The target is a HicB family antitoxin of a type II toxin-antitoxin system from a Chloroflexota bacterium, possibly a single domain of it: MKRSLDDYLSLRYEFHVIPDPDGLPAYVVLFPDLPGCLTQVERLDEVIPMAEDVRRLWLETAYEQGLEIPLPGSQAAAQLAST

The starting design is a 94-residue minibinder: MTILETLVREFEDLRREVSDEKSREALQAVIDTLKERSAELRAAGREDPTVEELLELYEELQRIYFRRAGRSASPDIQLTFLVAFLKAYARARQ

Co-folded model of the target and the binder:
Amino acid sequence: MKRSLDDYLSLRYEFHVIPDPDGLPAYVVLFPDLPGCLTQVERLDEVIPMAEDVRRLWLETAYEQGLEIPLPGSQAAAQLAST
Amino acid sequence: MTILETLVREFEDLRREVSDEKSREALQAVIDTLKERSAELRAAGREDPTVEELLELYEELQRIYFRRAGRSASPDIQLTFLVAFLKAYARARQ
């Protein structure tokens, strides 16, 4: 069963906003379901625009590359991050 | 070209187009890290990182860029990191 790019773009992927782990006045924005879909911002009002930008770009690029795109709830990024 | 050699070339090309000195310094630190990791793979008789190693490296490079660029960190450059990562990720999964 194959989804279109528009189908993926309409899915609701959760994202997390985490204080910078090194104590900088900044935040990490990450998508636990999408490996490597993360960014950093200094201001809280940058979170939503950047989350939208990285989600869209991740999905568009992964689709173009022919990568399997994890569904919401998969925790694909979190599973790869366990070391 | 190996995955990491391709990334080095892409970030070198990007750095040539960036005018902000802090961003250029941050990108140089990213490039230096990529070269170091590429040399480590070669010394170990390996060409490419695993998917897990690539994800860890990407997260490290993002932190290096953001920390070094500080207030000069550009959203466009961070998005460029994402595109470069996904292409590398696709190669590593093959």
């Amino acid at each position: 069963m194959k989804r279109s790019l528009d189908d993926y773009l309409s899915l609701r992927y959760e994202f997390h906003v985490i204080p910078d782990p090194d104590g900088l006045p900044a935040y990490v924005v990450l998508f636990p379901d999408l490996p490597g879909c993360l960014t950093q911002v200094e201001r809280l009002d940058e979170v939503i625009p950047m989350a939208e930008d990285v989600r869209r770009l991740w999905l568009e690029t992964a689709y173009e590359q022919g990568l399997e795109i994890p569904l919401p709830g998969s925790q694909a990024a979190a599973q790869l991050a366990s070391t | 070209m190996t995955i990491l050699e391709t990334l080095v070339r892409e970030f070198e090309d990007l750095r040539r187009e960036v005018s902000d000195e802090k961003s250029r310094e941050a990108l140089q630190a990213v490039i230096d890290t990529l070269k170091e990791r590429s040399a480590e793979l070669r010394a170990a008789g390996r060409e490419d990182p695993t998917v897990e190693e690539l994800l860890e490296l990407y997260e490290e490079l993002q932190r290096i860029y953001f920390r070094r660029a500080g207030r000069s960190a550009s959203p466009d450059i961070q998005l460029t990191f994402l595109v470069a990562f996904l292409k590398a990720y696709a190669r590593a999964r093959q």

The target site combines a strand (Cys37 to Val41), a largely hydrophobic helical face (Met50, Val54, Leu57, Trp58) and loops carrying Asp22, Pro35 and Leu67. The binder meets it with helices 3 and 4. All structures and effects on binding described here are computational estimates, and none has been measured. Each candidate is built on the incumbent, the best design so far. Replaced residues always belong to the binder, and the partners they contact belong to the target.

The first candidate is P75L+Q78Y. Pro75 rests on target Met50, and Gln78 hydrogen-bonds to Thr39 and the Gln40 backbone. Predicted affinity is lower. Tyr78 bonds to the Leu38 backbone instead, Leu75 makes only glancing contact, and binder Leu79 and Leu82 both lose Val54. The bulky ring may crowd its neighbours off the target helix.

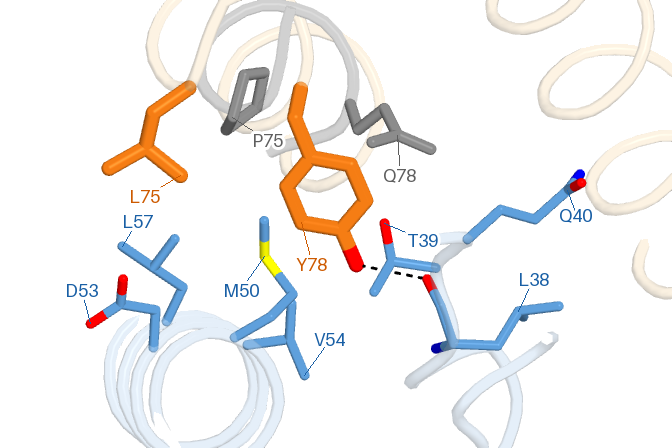
P75L+Q78Y near target Thr39, Gln40 and Met50, with old side chains gray, new ones orange and target residues blue. These views use one predicted model apiece and draw its polar contacts as dashes; the text follows the consensus of the predictions, so the two can differ.

L82Q+L86K replaces two leucines, the first lying against Val54, Leu57 and Trp58, the second against Trp58 and Thr61. The candidate is far inferior by the score. No reliable binding arrangement emerges, probably because polar groups are costly to bury on this hydrophobic face.

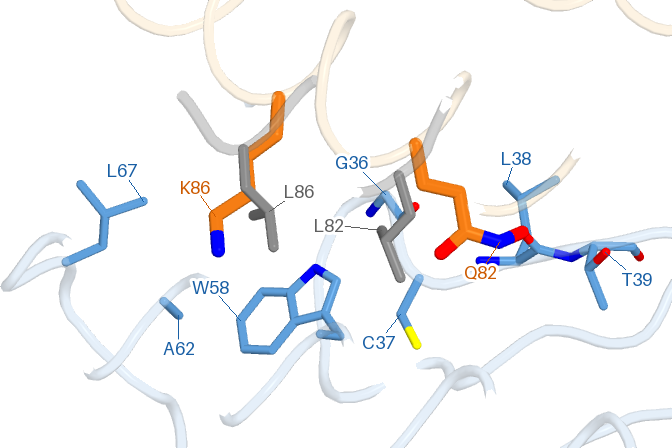
L82Q+L86K with target Cys37, Leu38 and Trp58.

In L55S+R63F, the outgoing Leu55 touches target Leu80, and Arg63 forms a salt bridge with Asp22. Predicted affinity drops. Ser55 finds no lasting partner, and Phe63 lies against Asp22 without balancing its charge. Either loss could be responsible.

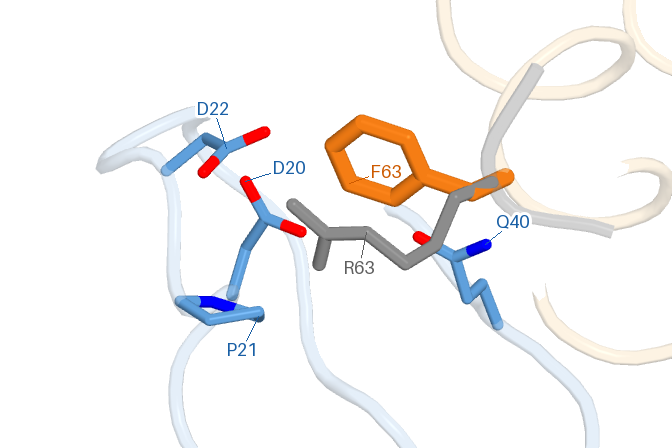
R63F beside target Asp20, Pro21 and Asp22.

L55Q+Q62L+Q78L+T80K alters Leu55 (on target Leu80), Gln62 (hydrogen-bonded through backbone to Gln40), Gln78 (bonded to Thr39 and Gln40) and Thr80, which has no regular partner. Predicted affinity is much lower. Leu62 settles on Leu38, but Gln55 and Leu78 only graze the target and Lys80 stays free. Leaving the strand's polar groups without these partners is a plausible cost.

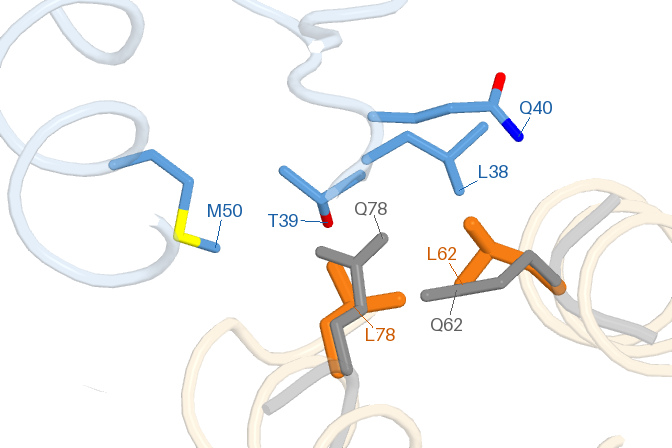
Q62L+Q78L with target Leu38, Thr39, Gln40 and Met50.

L86E+A90L changes Leu86, on Trp58 and Thr61, and Ala90, on target Leu67. By the score it is far inferior, and its position on the target is uncertain. A carboxylate likely suits the Trp58 surface poorly, though the larger Leu90 may also lack room.

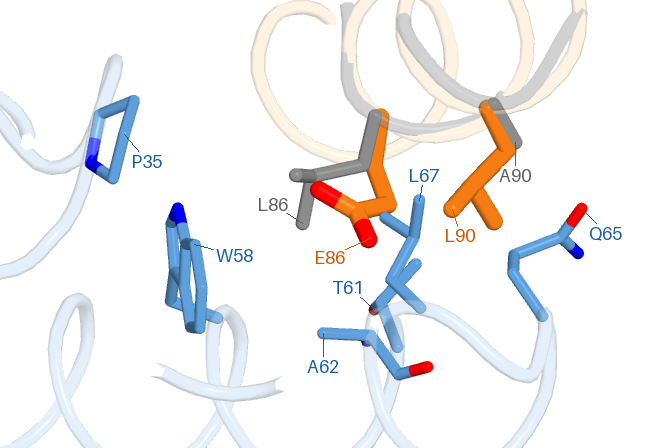
L86E+A90L laid onto the earlier design's pose, near target Trp58, Thr61 and Leu67.

Q62R+S72P pairs a replacement of Gln62, with its backbone hydrogen bond to Gln40, and one of loop residue Ser72, which has no consistent contact. Predicted affinity is higher, and this candidate becomes the incumbent. Arg62 lies along Gln40, and Pro72 meets Gln40 and Glu42. Binder Arg71 gains a salt bridge to Glu42, while binder Arg67 loses its bridge to Asp22. Proline may steady the loop and arginine may suit the acidic surroundings, but their contributions are not separated.

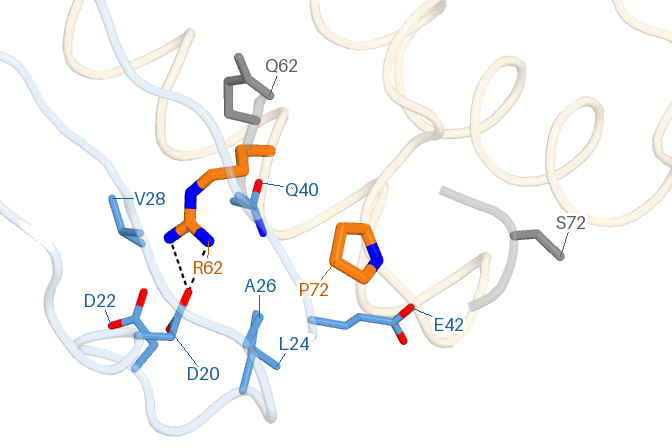
Q62R+S72P with target Asp20, Asp22, Gln40 and Glu42.

E52T+L55Y+R62Y+R71Y affects Glu52 (hydrogen-bonded to target Thr83), Leu55 (on Pro35 and Leu80), Arg62 (on Gln40) and Arg71 (paired with Glu42). Predicted affinity falls sharply. Tyr55 adds contact with Ala81, but the Thr83 bond disappears, Tyr62 shifts to Leu38, and Tyr71 hardly reaches Glu42. Removing two positive charges near an acidic region probably outweighs the added packing.

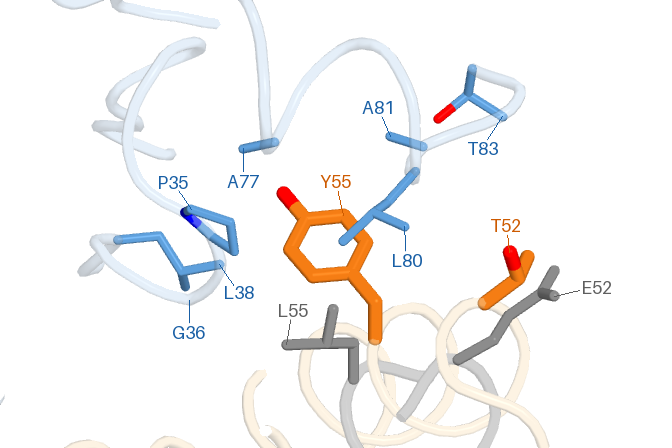
E52T+L55Y with target Pro35, Leu80, Ala81 and Thr83.

R62E+L82H exchanges Arg62, against Gln40, and Leu82, against Val54, Leu57 and Trp58. The result is far inferior by the score, with no dependable model of the complex. Glutamate may be repelled by the nearby acidic loop, and histidine brings a rigid, polar ring to a hydrophobic patch.

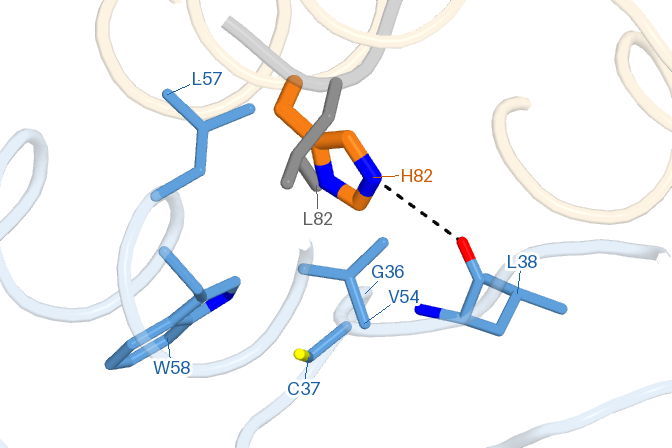
L82H with target Val54, Leu57 and Trp58.

In Y58E+R63F, binder Tyr58 starts on Gly36 and Leu38, and Arg63 is paired with Asp22. Predicted affinity is far lower, and the binder cannot be placed with confidence. Besides the lost salt bridge, a negative charge may be unwelcome beside the backbone carbonyls around Gly36.

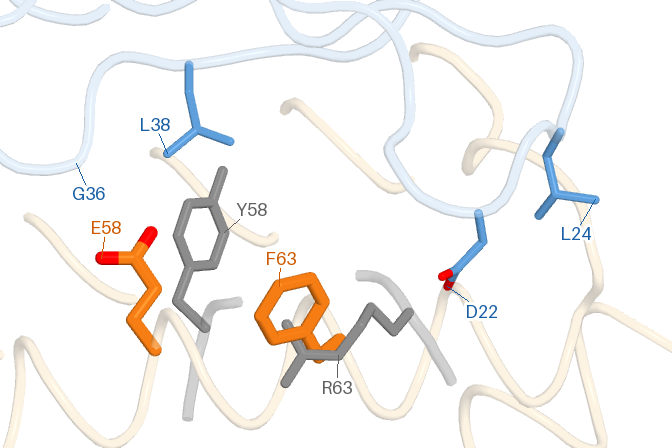
Y58E+R63F with target Asp22, Leu24, Gly36 and Leu38.

T33I+Y58Q changes Thr33, away from the interface on helix 2, and again Tyr58, on Gly36 and Leu38. The candidate is superior by the score, and both replacements are carried forward. Gln58 hydrogen-bonds to the Gly36 backbone, binder Arg62 gains a hydrogen bond to Gln40, and Ile33 remains out of contact. An amide can donate to a carbonyl where glutamate cannot, which may explain the contrast with the previous candidate, although the accompanying replacements differ.

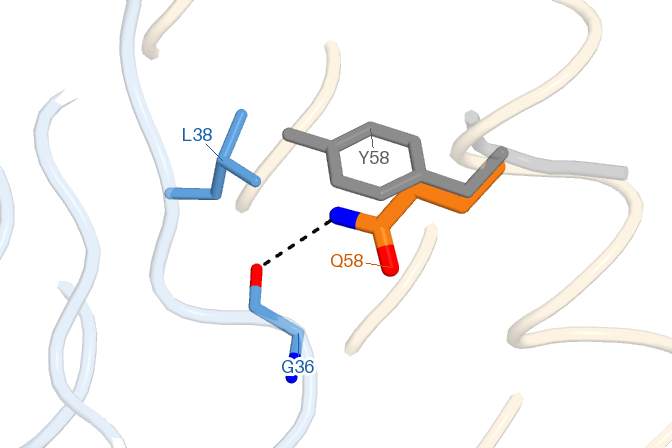
Y58Q with target Gly36 and Leu38.

E52Q+L79K+L82M+Y89I involves Glu52 (now without a stable partner), Leu79 (on Asp53, Val54 and Leu57), Leu82 (on Val54, Leu57 and Trp58) and Tyr89 (brushing Pro35 and Leu67). Predicted affinity rises, and all four enter the incumbent. Lys79 forms a salt bridge with Asp53 while still lying on Leu57. Met82 keeps the leucine's partners and also reaches Cys37, whereas Gln52 and Ile89 make little or no contact. The new charge pair and the reach of a flexible, nonpolar side chain are the likeliest benefits, though neither is tested alone.

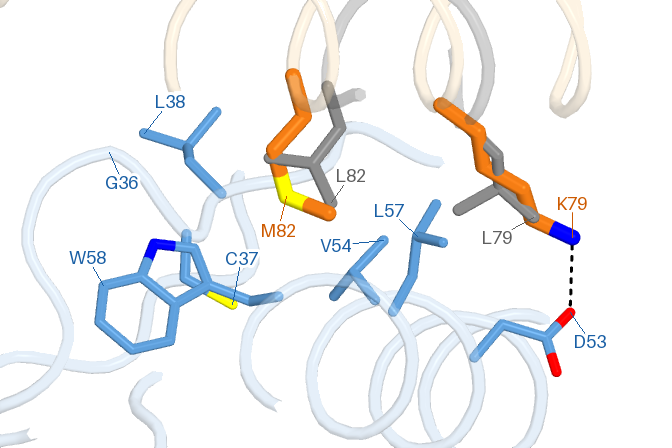
L79K+L82M with target Cys37, Asp53, Val54, Leu57 and Trp58.

R62Q+M82L restores two starting residues, removing Arg62 from Leu38 and Gln40, and Met82 from Cys37, Val54, Leu57 and Trp58. Predicted affinity is much lower. Gln62 bonds to the Leu38 backbone but leaves Gln40, and Leu82 retains only Leu57 and Trp58. At least one of the two longer side chains therefore appears important in this background.

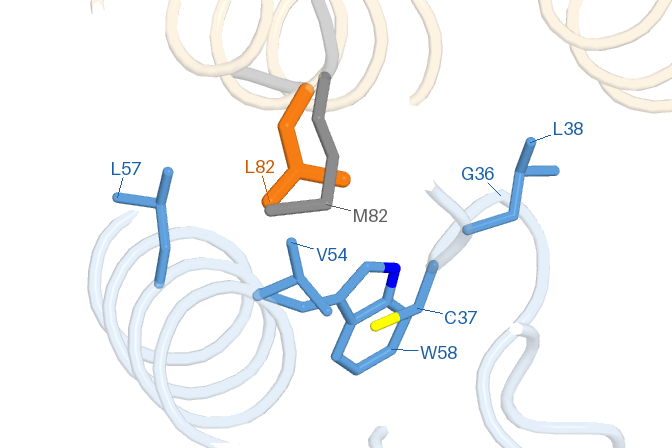
M82L with target Cys37, Val54, Leu57 and Trp58.

F66L+Q78V+L86R+R93E replaces Phe66 (on Asp20, Leu24 and Ala26), Gln78 (bonded to Thr39 and Gln40), Leu86 (on Trp58 and Thr61) and Arg93 (on Leu67). It proves far inferior by the score. Leu66 keeps its predecessor's partners and Arg86 bonds to the Pro35 backbone, but Val78 and Glu93 scarcely engage the target, and binder Lys79 loses Asp53. The missing strand bonds and a charge beside Trp58 are the most likely liabilities.

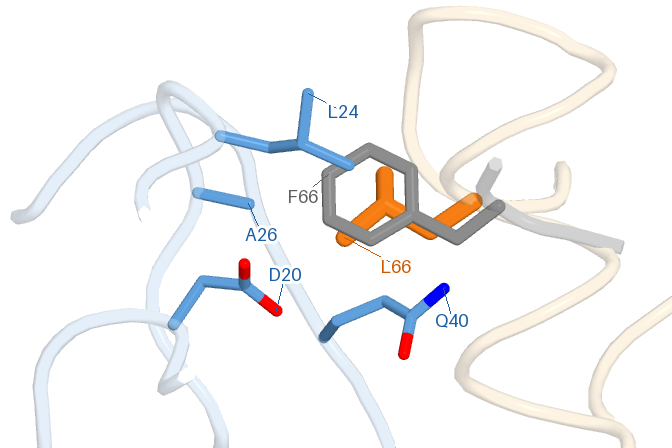
F66L with target Asp20, Leu24, Ala26 and Gln40.

S38D+R93Q changes binder Ser38, outside the interface, and Arg93, which leans on Leu67. Predicted affinity is essentially unchanged, so the incumbent stands. Asp38 has no partner and Gln93 only skims Leu67, suggesting that this peripheral contact contributes little.

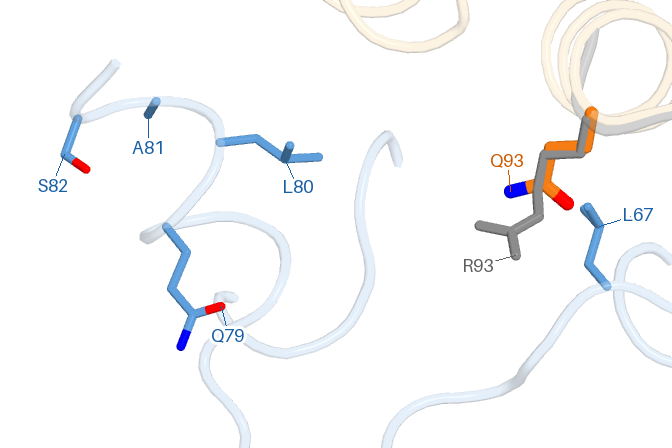
R93Q near target Leu67, Gln79 and Leu80.

K22R+D76E acts on binder Lys22 and Asp76, neither in sustained contact with the target. The candidate is about level with the incumbent by the score and is not adopted. Both new residues keep the original charge and stay clear of the target, which fits the result.

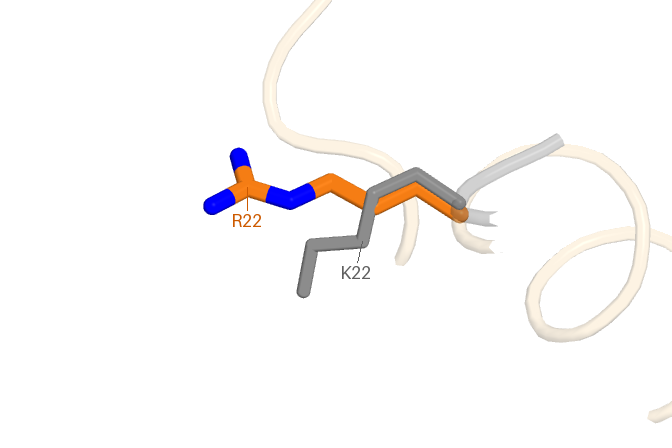
K22R, with no target residue close enough to be drawn.

In K79L+M82Y, the old Lys79 pairs with Asp53 and touches Leu57, while Met82 spans Cys37, Val54, Leu57 and Trp58. Predicted affinity declines steeply. Leu79 packs broadly on the target helix but cannot form the salt bridge. Tyr82 bonds to the backbone of Leu38 and Thr39 and leaves Leu57 and Trp58. The added contacts apparently do not repay the lost charge pair and hydrophobic fit.

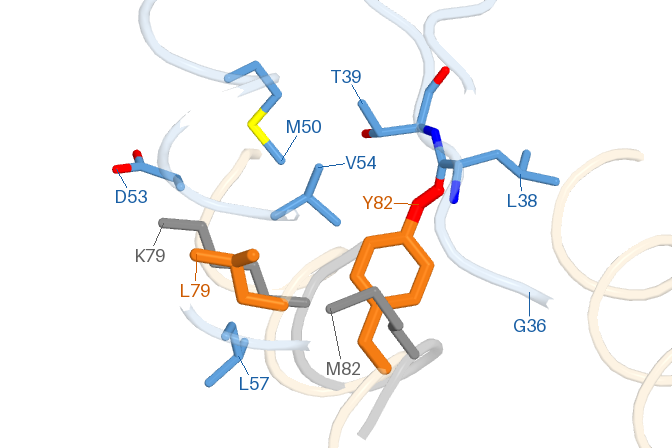
K79L+M82Y with target Leu38, Thr39, Asp53 and Leu57.

V51F+F66L enlarges Val51, which currently has no firm contact, and shrinks Phe66, on Asp20, Leu24 and Ala26. Predicted affinity stays about the same, and neither replacement is kept. Phe51 reaches Pro35, and Leu66 holds the same partners as phenylalanine. Unless the two effects cancel, position 66 tolerates leucine, which points to the other replacements in the earlier F66L candidate as the source of its loss.

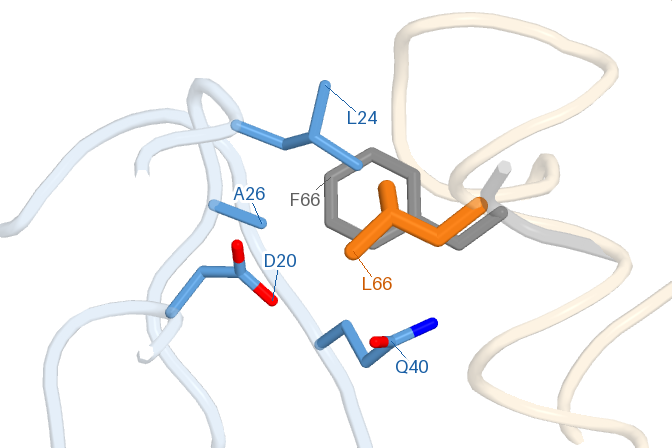
F66L beside target Asp20, Leu24 and Ala26.

M82I+L86Y revisits Met82, with its reach from Cys37 to Trp58, and Leu86, on Trp58 and Thr61. By the score, the candidate is far inferior. Ile82 keeps only Val54 and Leu57. Tyr86 stays on Trp58 but leaves Thr61, extending to Ala62, Leu67 and the Glu68 backbone. Both replacements keep a largely hydrophobic character, so shape probably matters here as well.

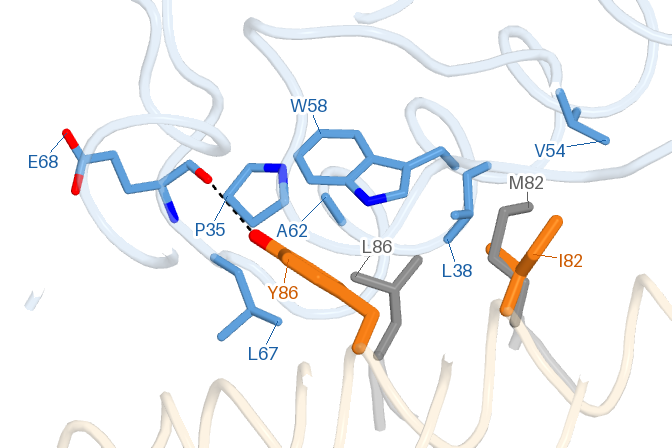
M82I+L86Y with target Val54, Trp58, Leu67 and Glu68.

R62M+Q78T+M82W+I89Q replaces Arg62 (on Leu38 and bonded to Gln40), Gln78 (bonded to Thr39 and Gln40), Met82 (on Cys37, Val54, Leu57 and Trp58) and Ile89 (just touching Leu67). Predicted affinity is far lower. Met62 retains only Leu38, and Thr78 and Gln89 make faint contact. Trp82 bonds to the Leu38 backbone but loses Cys37 and Trp58. Threonine seems too short to bond to the strand, and tryptophan too large to sit as methionine does.

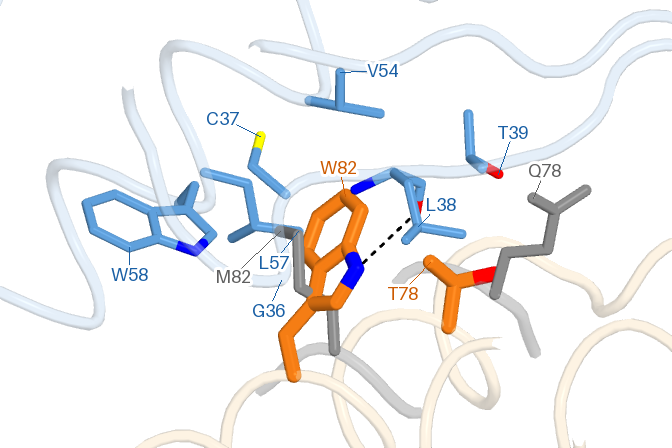
Q78T+M82W with target Cys37, Leu38, Thr39 and Trp58.

The best design overall carries T33I+E52Q+Y58Q+Q62R+S72P+L79K+L82M+Y89I. It is far superior to the start by the score, and its interface is predicted with confidence: MTILETLVREFEDLRREVSDEKSREALQAVIDILKERSAELRAAGREDPTVQELLELQEELRRIYFRRAGRPASPDIQKTFMVAFLKAIARARQ

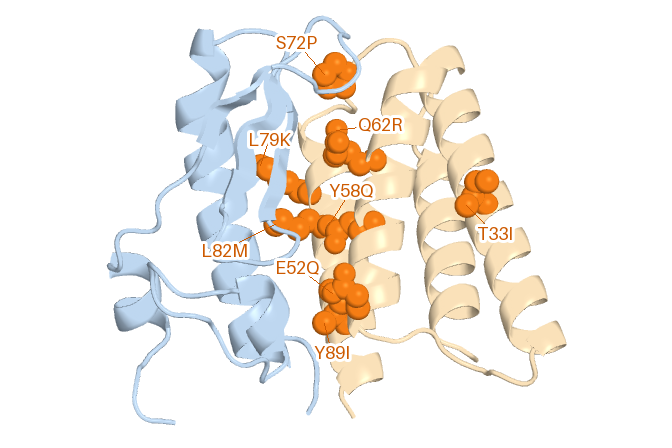
The final complex, with the target pale blue, the binder pale orange and side chains that differ from the start as orange spheres.

For this target, the predictions favor a closely fitted hydrophobic centre bordered by polar contacts. At the centre, binder position 82 does best with flexible methionine, spanning target Cys37, Val54, Leu57 and Trp58, and position 86 with leucine on Trp58 and Thr61. Along the strand and the loop before it, the favored residues are hydrogen-bond donors: binder Gln58 for the Gly36 backbone, Arg62 for Gln40, and Gln78 for Thr39 and Gln40. Around the edge, binder Arg63, Arg71 and Lys79 supply positive charge opposite target Asp22, Glu42 and Asp53. Binder Pro72 and Pro75 add packing, and position 66 appears to accept phenylalanine or leucine.

The predictions disfavor polar, charged or aromatic replacements at 82 and 86, acidic residues at 58 and 62, and giving up Gln78 or the salt bridges for extra packing. Because every candidate combines replacements, these preferences are inferences, best supported at positions 62, 78, 82 and 86, where several different side chains point the same way.